The target is the flagellar protein FlgN from Bacilli: MSIQPILASLDSLEKLHRSLLRLANDKTKLIKEGDMIGLDQMLKDEQAHLAAIVQMDKQRQLAVVQYLTDQGRTVTGEPTVADLLDAAPEAEKQQLAEARDRLLHAIHDLKWQNDLNQKLTYQSLQFVNLSLDMVRPRPESMNYSKTEIEGSQKSKDIPTFDTNA

The starting binder is a nanobody, numbered sequentially along its chain: QVQLQESGGGSVQAGGSLKLSCAASGRLSDDSLIGWFRQAPGQDREFVATIFYDGQALYADSVKGRFTISRDNAKNTGYLQMNSLKPEDTAVYYCAAIELRPSRGSSSLMYWGQGTQVTVSS

Computed backbone of the complex, before any changes:
């Protein structure tokens, strides 16, 4: 039985992750500049890529199950790449291992970049909040009405960036 | 850059069929995919289906067996054939295109259409 459907799905997954990596690299600039409109658009693009990755991974799993079943193996649960490599002839093992390794490298690079972007986003948010605290009077020391003490100001109407677009 | 235009939306009774089209204003590379997403009121945008340049197709579980995605690469157009429509399929349907390896000079990896309304009555 052919491994070509499995190789095609692995190649497509690699391409999708590398496209996401390019978006993640562009996102770093948007985070540093505080470009919330650009970040919102990029979220939509990322959601489309993630949906494609999830569906392609399901297709890859089905292709692996079909291949192992055609080889006469009992498949219980979700087979691993190791199960596939154990079942495949030596020539096909090389192709599968190379495709797996390219995909794993893409996933690793993407994870690293996303971790960086998450840290940069958190640091930017903390700086804004600290700056706001430095300029605001403390509510408990002010001539506020009692209703403002409930912190409704702070929890009320966090501006949505879509509204400012 | 590339712009996407959806057409073919409308109203239909449950069990009916519609065919959506997504025409791209320029060439999509042979590493591109075309996809459909939908958004019902008060919900997040939801994946429906995608198709690669070589015809490899993926579907959300909720539409598998009822919807068929296809593309005509010579026309830079994608299609979504929707059969056995249910009221829960009611949504605005958005076409999207993803360039996996954009050509030199491209500033965008992702394009969206403006959406077309699909309404399925009981």
């Amino acid at each position: 039985m052919s491994i070509q459907p499995i190789l095609a799905s692995l190649d497509s997954l690699e391409k999708l992750h590398r496209s996401l990596l390019r978006l993640a690299n562009d996102k770093t600039k948007l985070i540093k500049e505080g470009d919330m409109i650009g970040l919102d658009q990029m979220l939509k693009d990322e959601q489309a890529h993630l949906a494609a990755i999830v569906q392609m991974d399901k297709q890859r799993q089905l292709a692996v199950v079909q291949y192992l079943t055609d080889q006469g193996r009992t498949v219980t649960g979700e087979p691993t790449v190791a199960d596939l490599l154990d079942a495949a002839p030596e020539a096909e093992k090389q192709q599968l291992a190379e495709a797996r390794d390219r995909l794993l490298h893409a996933i690793h690079d993407l994870k690293w970049q996303n971790d960086l972007n998450q840290k940069l986003t958190y640091q930017s948010l903390q700086f804004v909040n600290l700056s706001l605290d430095m300029v605001r009077p403390r509510p408990e020391s002010m001539n506020y009405s009692k209703t403002e003490i409930e912190g409704s100001q702070k929890s009320k109407d966090i501006p949505t960036f879509d509204t400012n677009a | 850059q590339v712009q996407l235009q959806e057409s073919g939306g409308g109203s239909v009774q449950a069990g009916g069929s519609l065919k959506l089209s997504c025409a791209a204003s320029g060439r999509l590379s042979d590493d591109s995919l075309i996809g459909w997403f939908r958004q019902a009121p008060g919900q997040d945008r939801e994946f429906v289906a995608t198709i690669f340049y070589d015809g490899q197709a993926l579907y959300a579980d909720s539409v598998k067996g009822r919807f068929t995605i296809s593309r005509d690469n010579a026309k830079n157009t994608g299609y979504l054939q929707m059969n056995s429509l249910k009221p829960e399929d009611t949504a605005v349907y958005y076409c999207a295109a993803i360039e996996l390896r954009p050509s030199r000079g491209s500033s965008s990896l992702m394009y969206w259409g403006q959406g077309t309304q699909v309404t399925v009555s009981s």

Every structure here, and every gain, loss or tie in binding, is computed rather than measured.

Which binds the target more strongly, the starting nanobody or its L58H variant?

Prediction: The starting design. In CDR2, the binder's L58 rests against target Q55, M56 and Q59. With histidine there, the model finds no reliable binding position. A polar ring is probably a poor substitute for leucine against methionine and the carbon stems of the glutamines. Leucine stays.

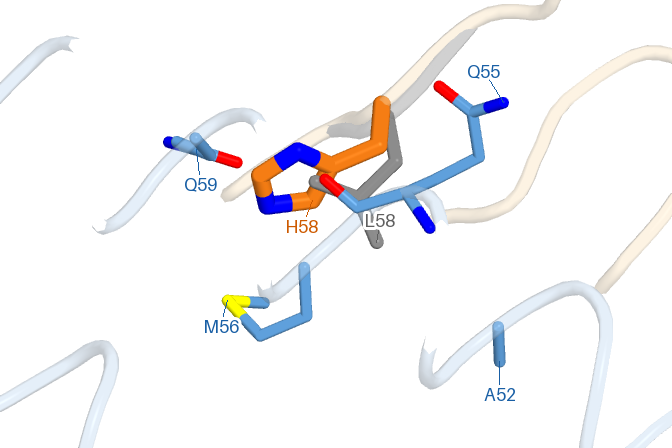
L58H is shown with the old side chain in gray, the new one in orange, and target A52, Q55, M56 and Q59 in blue. Each close-up shows one of several predicted models, with close polar atoms joined by dashes; the description keeps to bonds found in a majority of the models.

Is the effect of A57L on affinity positive, negative, or null?

Prediction: Null. This CDR2 alanine only grazes target Q59, and leucine does little more, brushing Q55 and Q59. The binder shifts and trades contacts: its T50 gains a hydrogen bond to target Q55, for example, while its L58 leaves target M56. The exchanges seem to cancel, and the mutation is not kept.

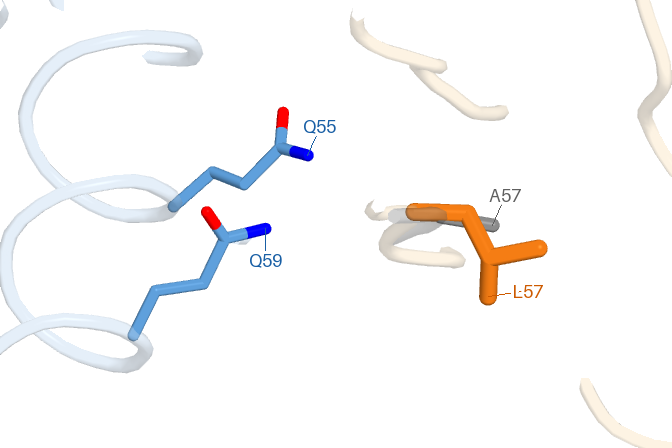
A57L is shown beside target Q55 and Q59.

Would you call D31I affinity-enhancing, affinity-reducing, or affinity-neutral?

Prediction: Affinity-reducing. The binder's D31, in CDR1, forms a salt bridge with target K15. Isoleucine has no charge to offer the lysine, and the variant cannot be placed on the target with confidence. The lost charge pair is the likely cause, and aspartate stays.

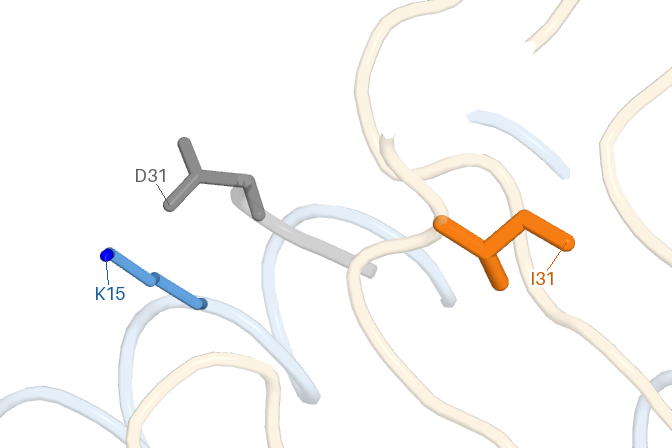
D31I is shown beside target K15.

How does L109P rank against the best design so far, which is still the starting one?

Prediction: The variant appears to bind more strongly. In CDR3, the binder's L109 lies against target R22 and L23, whereas proline touches only L23. The contacts do not explain the gain, though proline restricts the backbone and may steady a useful loop shape. L109P is carried forward.

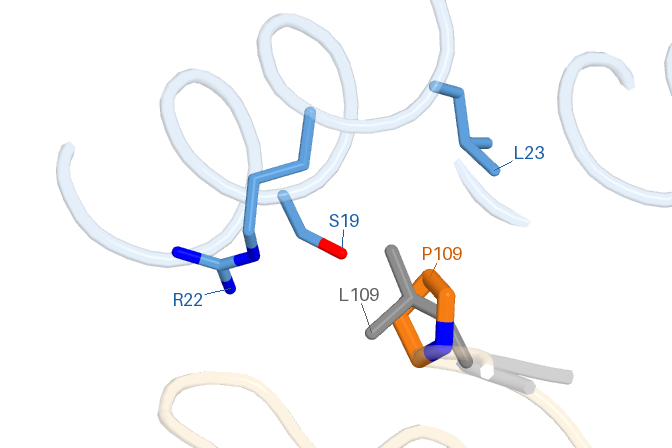
L109P is shown with target S19, R22 and L23.

Does L33Y have a positive, negative, or null effect on affinity?

Prediction: Positive, and large. Leucine at this CDR1 position hardly reaches target A52. Tyrosine settles against target A52 and Q55, and hydrogen-bonds to Q55 and to the backbone of A52. Its long aromatic side chain with a polar tip seems well suited to a helix surface that offers both packing and polar partners.

The binder also moves. Its D31 gains a hydrogen bond to target S12 and its F37 meets target Q47. Some other contacts lapse, and binder R45 comes close to the like-charged target K44, but the gains apparently outweigh these costs. L33Y joins L109P.

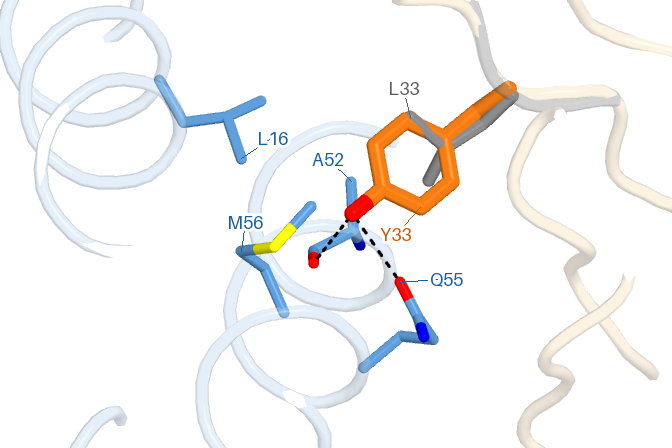
L33Y is shown with target L16, A52, Q55 and M56.

Where does L100F belong: with mutations that enhance affinity, reduce it, or leave it alone?

Prediction: With those that reduce it, and by a wide margin. The binder's L100, in CDR3, fits against target S12, K15 and L16. Phenylalanine keeps K15 and L16 but exchanges S12 for S19. As the binder shifts, its Y33 loses the hydrogen bonds to target A52 and Q55, and its D31 loses the bond to S12. The bulkier ring probably pushes the binder out of register, so leucine stays.

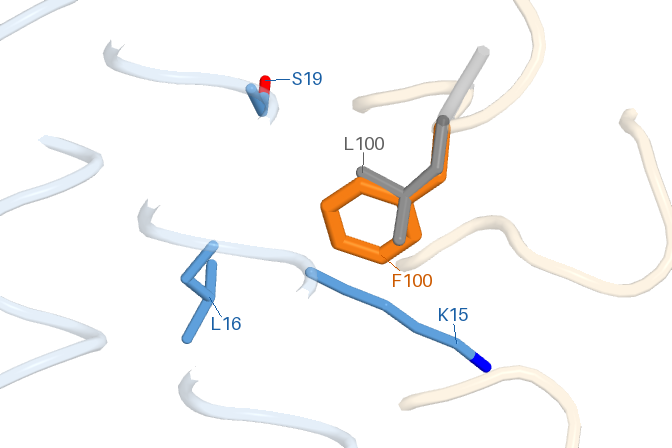
L100F is shown with target K15, L16 and S19.

Which holds the target more tightly, the L58V variant or the best design so far?

Prediction: The best design so far, by a long way. Binder L58 now lies against target V54, Q55 and K58, while valine meets Q55 and Q59 in an altered pose. The same hydrogen bonds from binder Y33 and D31 disappear. Valine is also hydrophobic, but it is shorter and branches next to the backbone, which suggests that reach and shape matter here. The mutation is dropped.

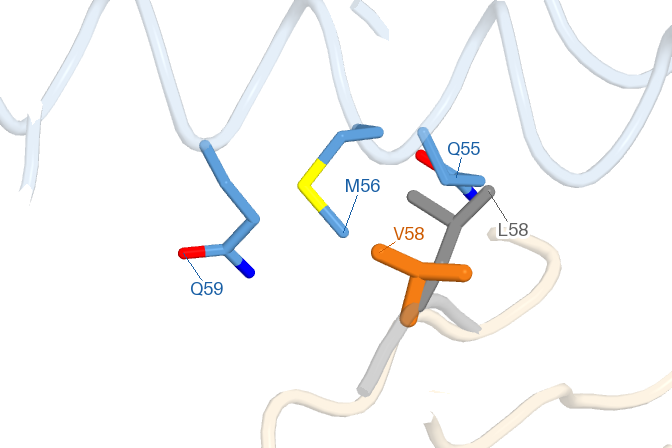
L58V is shown with target Q55, M56 and Q59.

What sign would you give the effect of S107G on affinity: positive, negative, or null?

Prediction: Positive. Both serine and glycine at this CDR3 position merely skim target R22. The difference appears nearby, where the backbone of binder G105 gains a hydrogen bond to R22. Glycine allows backbone angles that other residues disfavor, and may let the loop turn toward the arginine. S107G is kept, along with L33Y and L109P.

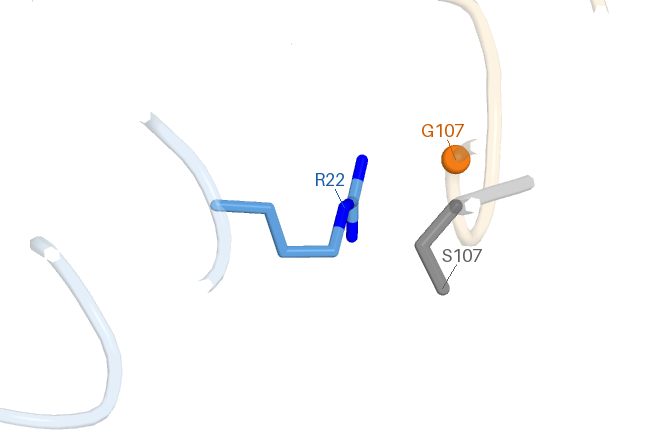
S107G is shown beside target R22.

How would you categorise S108D: affinity-enhancing, affinity-reducing, or affinity-neutral?

Prediction: Strongly affinity-reducing. The binder's S108, also in CDR3, has only glancing contact with target K15 and S19, yet the aspartate variant yields no dependable pose. A nearby lysine is evidently no guarantee that an acid will help. These light contacts leave the loss unexplained, though a charge may be hard to accommodate at this point in the loop. Serine stays.

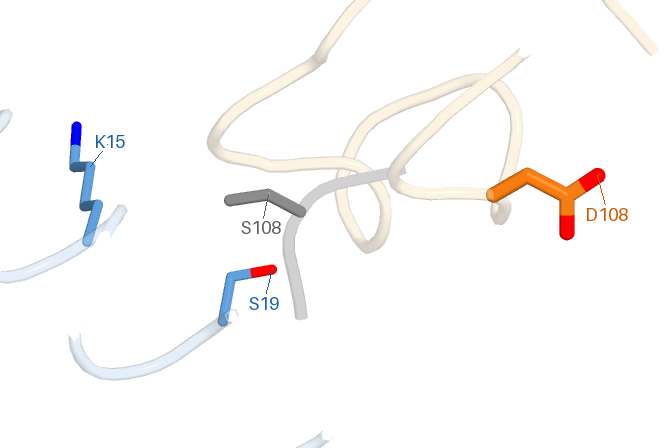
S108D is shown with target K15 and S19.

If Y33L is ranked against the best design so far, which binds more strongly?

Prediction: The best design so far is much stronger. Restoring leucine removes the tyrosine's packing and hydrogen bonds at target A52 and Q55, leaving a faint contact with target L16. The binder shifts, regaining starting contacts such as its F47 with target Q55 and losing the bond from its D31 to target S12. Even with the CDR3 mutations in place, tyrosine appears central to the improved pose, and it is retained.

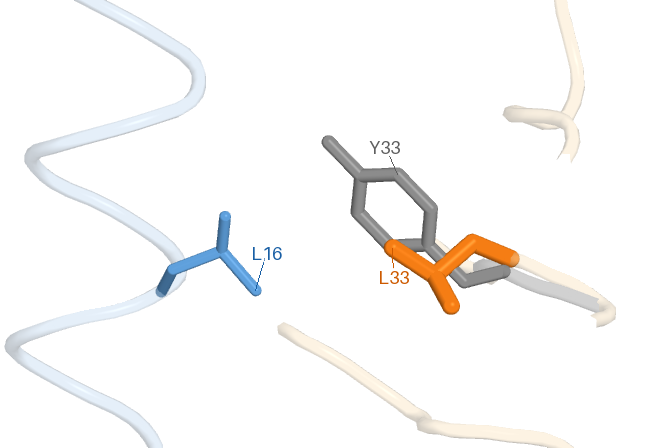
Y33L is shown beside target L16.

Is D54V positive, negative, or null for affinity?

Prediction: Sharply negative. The binder's D54, in CDR2, hydrogen-bonds to target Q59. Valine's side chain cannot do so and scarcely meets the glutamine. The backbone of binder Q56 gains a bond to target Q55, but binder D31 and G105 lose theirs to target S12 and R22, respectively. Aspartate may anchor this edge in a way that supports distant contacts, and it stays.

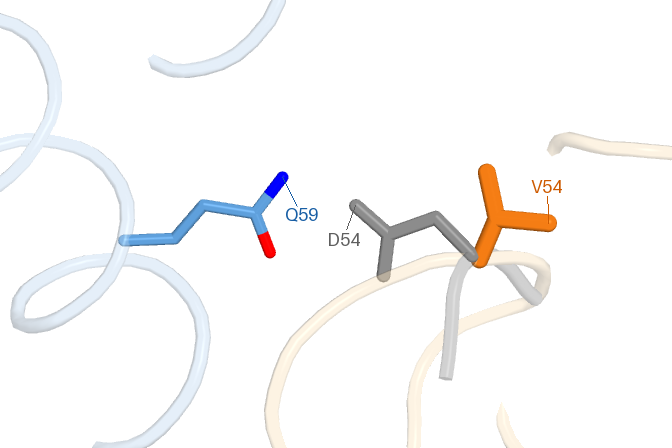
D54V is shown beside target Q59.

Does F52Q count as affinity-enhancing, affinity-reducing, or affinity-neutral?

Prediction: Affinity-reducing, and greatly so. In CDR2, the ring of binder F52 sits against target M56. Glutamine gives up that contact for a hydrogen bond to target Q59, while binder Y33 loses its hydrogen bonds and binder D31 loses its bond to target S12. The aromatic ring against methionine probably supports the surrounding interface in a way the new polar contact cannot. Phenylalanine stays.

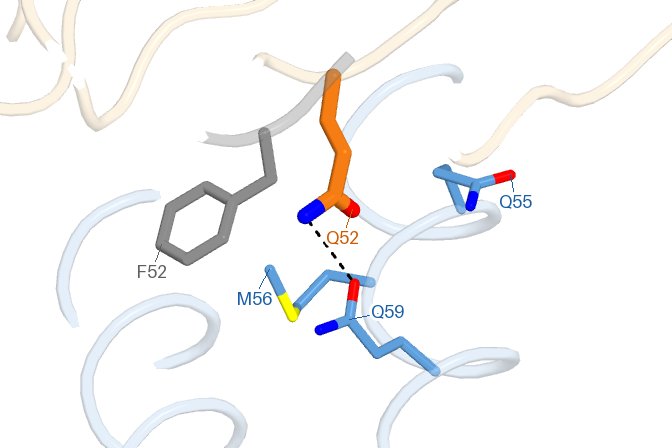
F52Q is shown with target Q55, M56 and Q59.

Between the G105E variant and the best design so far, which is the stronger binder?

Prediction: Neither; they look equivalent. The backbone of binder G105 hydrogen-bonds to target R22. Glutamate could in principle pair with that arginine, but it only brushes it, and the backbone bond is lost. A new bond from the backbone of binder S108 to target S19 may compensate. The mutation is not adopted.

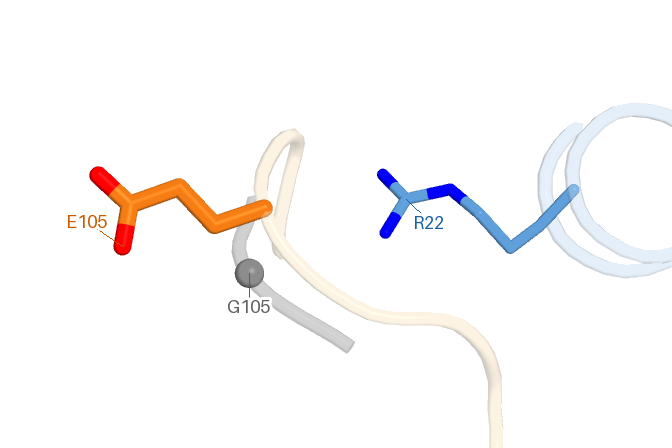
G105E is shown beside target R22.

Would you expect a positive, negative, or null effect on affinity from L58K?

Prediction: Negative, and large. Binder L58 nestles against target V54 and Q55, and with lysine no convincing complex emerges. The mutation puts a charge at a packing site close to the target's own K58, so burying that charge and repulsion could both contribute. Together with histidine and valine, this suggests that the site favors both leucine's shape and its nonpolar character. Leucine stays.

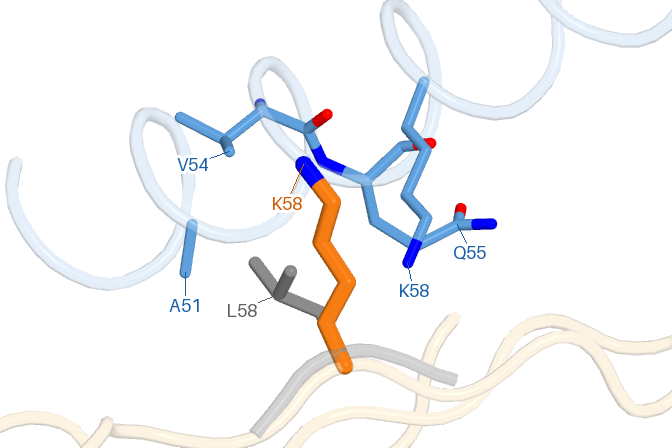
The binder mutation L58K is shown with target A51, V54, Q55 and K58.

Which category fits G105D: affinity-enhancing, affinity-reducing, or affinity-neutral?

Prediction: Affinity-neutral. Aspartate gives up glycine's backbone hydrogen bond to target R22 and makes no lasting contact with the target. As with glutamate, an acid placed near the arginine produces no salt bridge, perhaps because this part of the loop is exposed to solvent. Glycine stays.

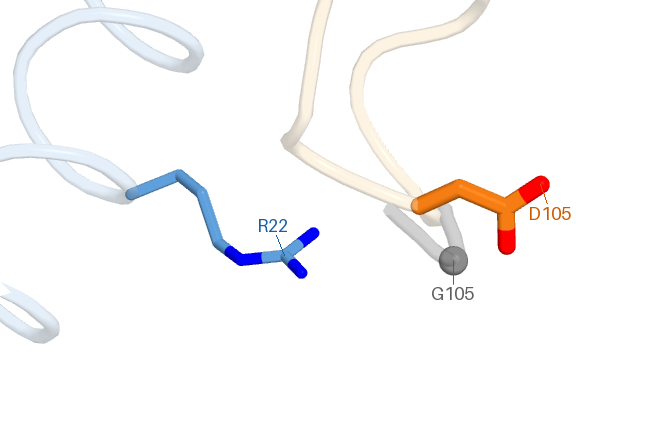
G105D is shown beside target R22.

Does G105S rank above, below, or level with the best design so far?

Prediction: Level with it. Serine is small and uncharged, yet it too loses the backbone bond to target R22 and finds no consistent partner. Since glutamate, aspartate and serine are all tolerated, that bond seems to contribute little, and it may not be the reason S107G helps. The design is unchanged.

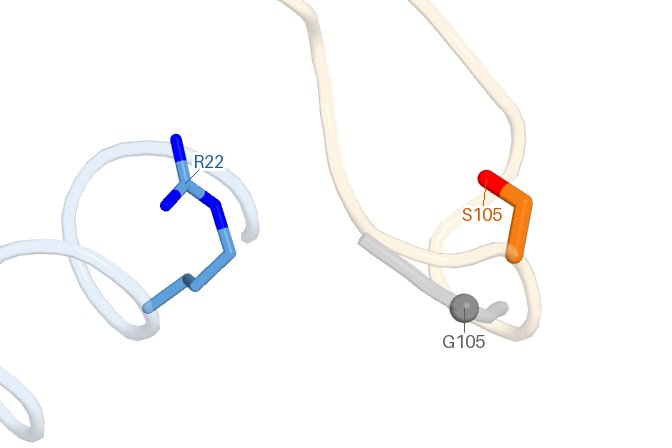
G105S is shown beside target R22.

The best design overall combines L33Y, S107G and L109P. It is predicted to bind far better than the starting nanobody, and its interface is modelled with confidence.

Its sequence is: QVQLQESGGGSVQAGGSLKLSCAASGRLSDDSYIGWFRQAPGQDREFVATIFYDGQALYADSVKGRFTISRDNAKNTGYLQMNSLKPEDTAVYYCAAIELRPSRGSGSPMYWGQGTQVTVSS

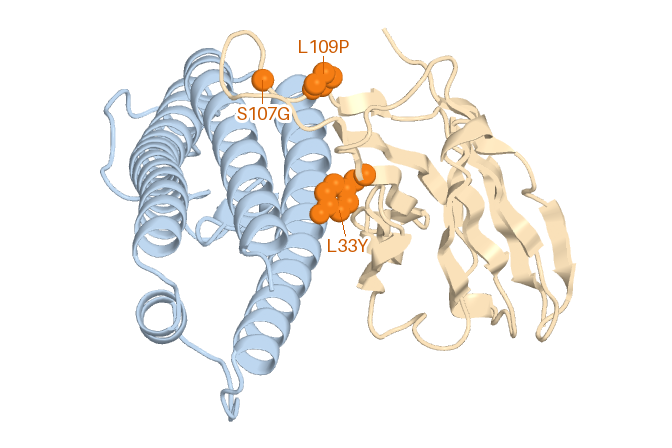
The final complex is shown with the target in pale blue, the binder in pale orange, and the side chains changed by L33Y, S107G and L109P as orange spheres.

What, then, does this helical face of FlgN want from a binder? Around target A52 to Q59, the predictions favor close packing combined with well-placed hydrogen bonds. That means tyrosine at binder position 33 to engage target A52 and Q55, phenylalanine at 52 against target M56, leucine at 58 against target V54 and Q55, and a hydrogen-bonding aspartate at 54 for target Q59. Around target S12, K15 and L16, they favor an acid at binder position 31 and leucine at 100. The binder's F37, F47, I98, M110 and W112 cover the stretch from target K44 to A51, though no variant tests them.

In CDR3, the predictions favor glycine at 107 and proline at 109, probably for their effect on loop shape, while position 105 tolerates every replacement tried. They argue against aspartate at binder position 108, a bulky ring at 100, a shorter, polar or charged residue at 58, glutamine at 52, and hydrophobic replacements for the aspartates at 31 and 54. Several of the largest predicted losses coincide with Y33 losing its hydrogen bonds, so the favored designs are those that keep this binder tyrosine seated on target A52 and Q55.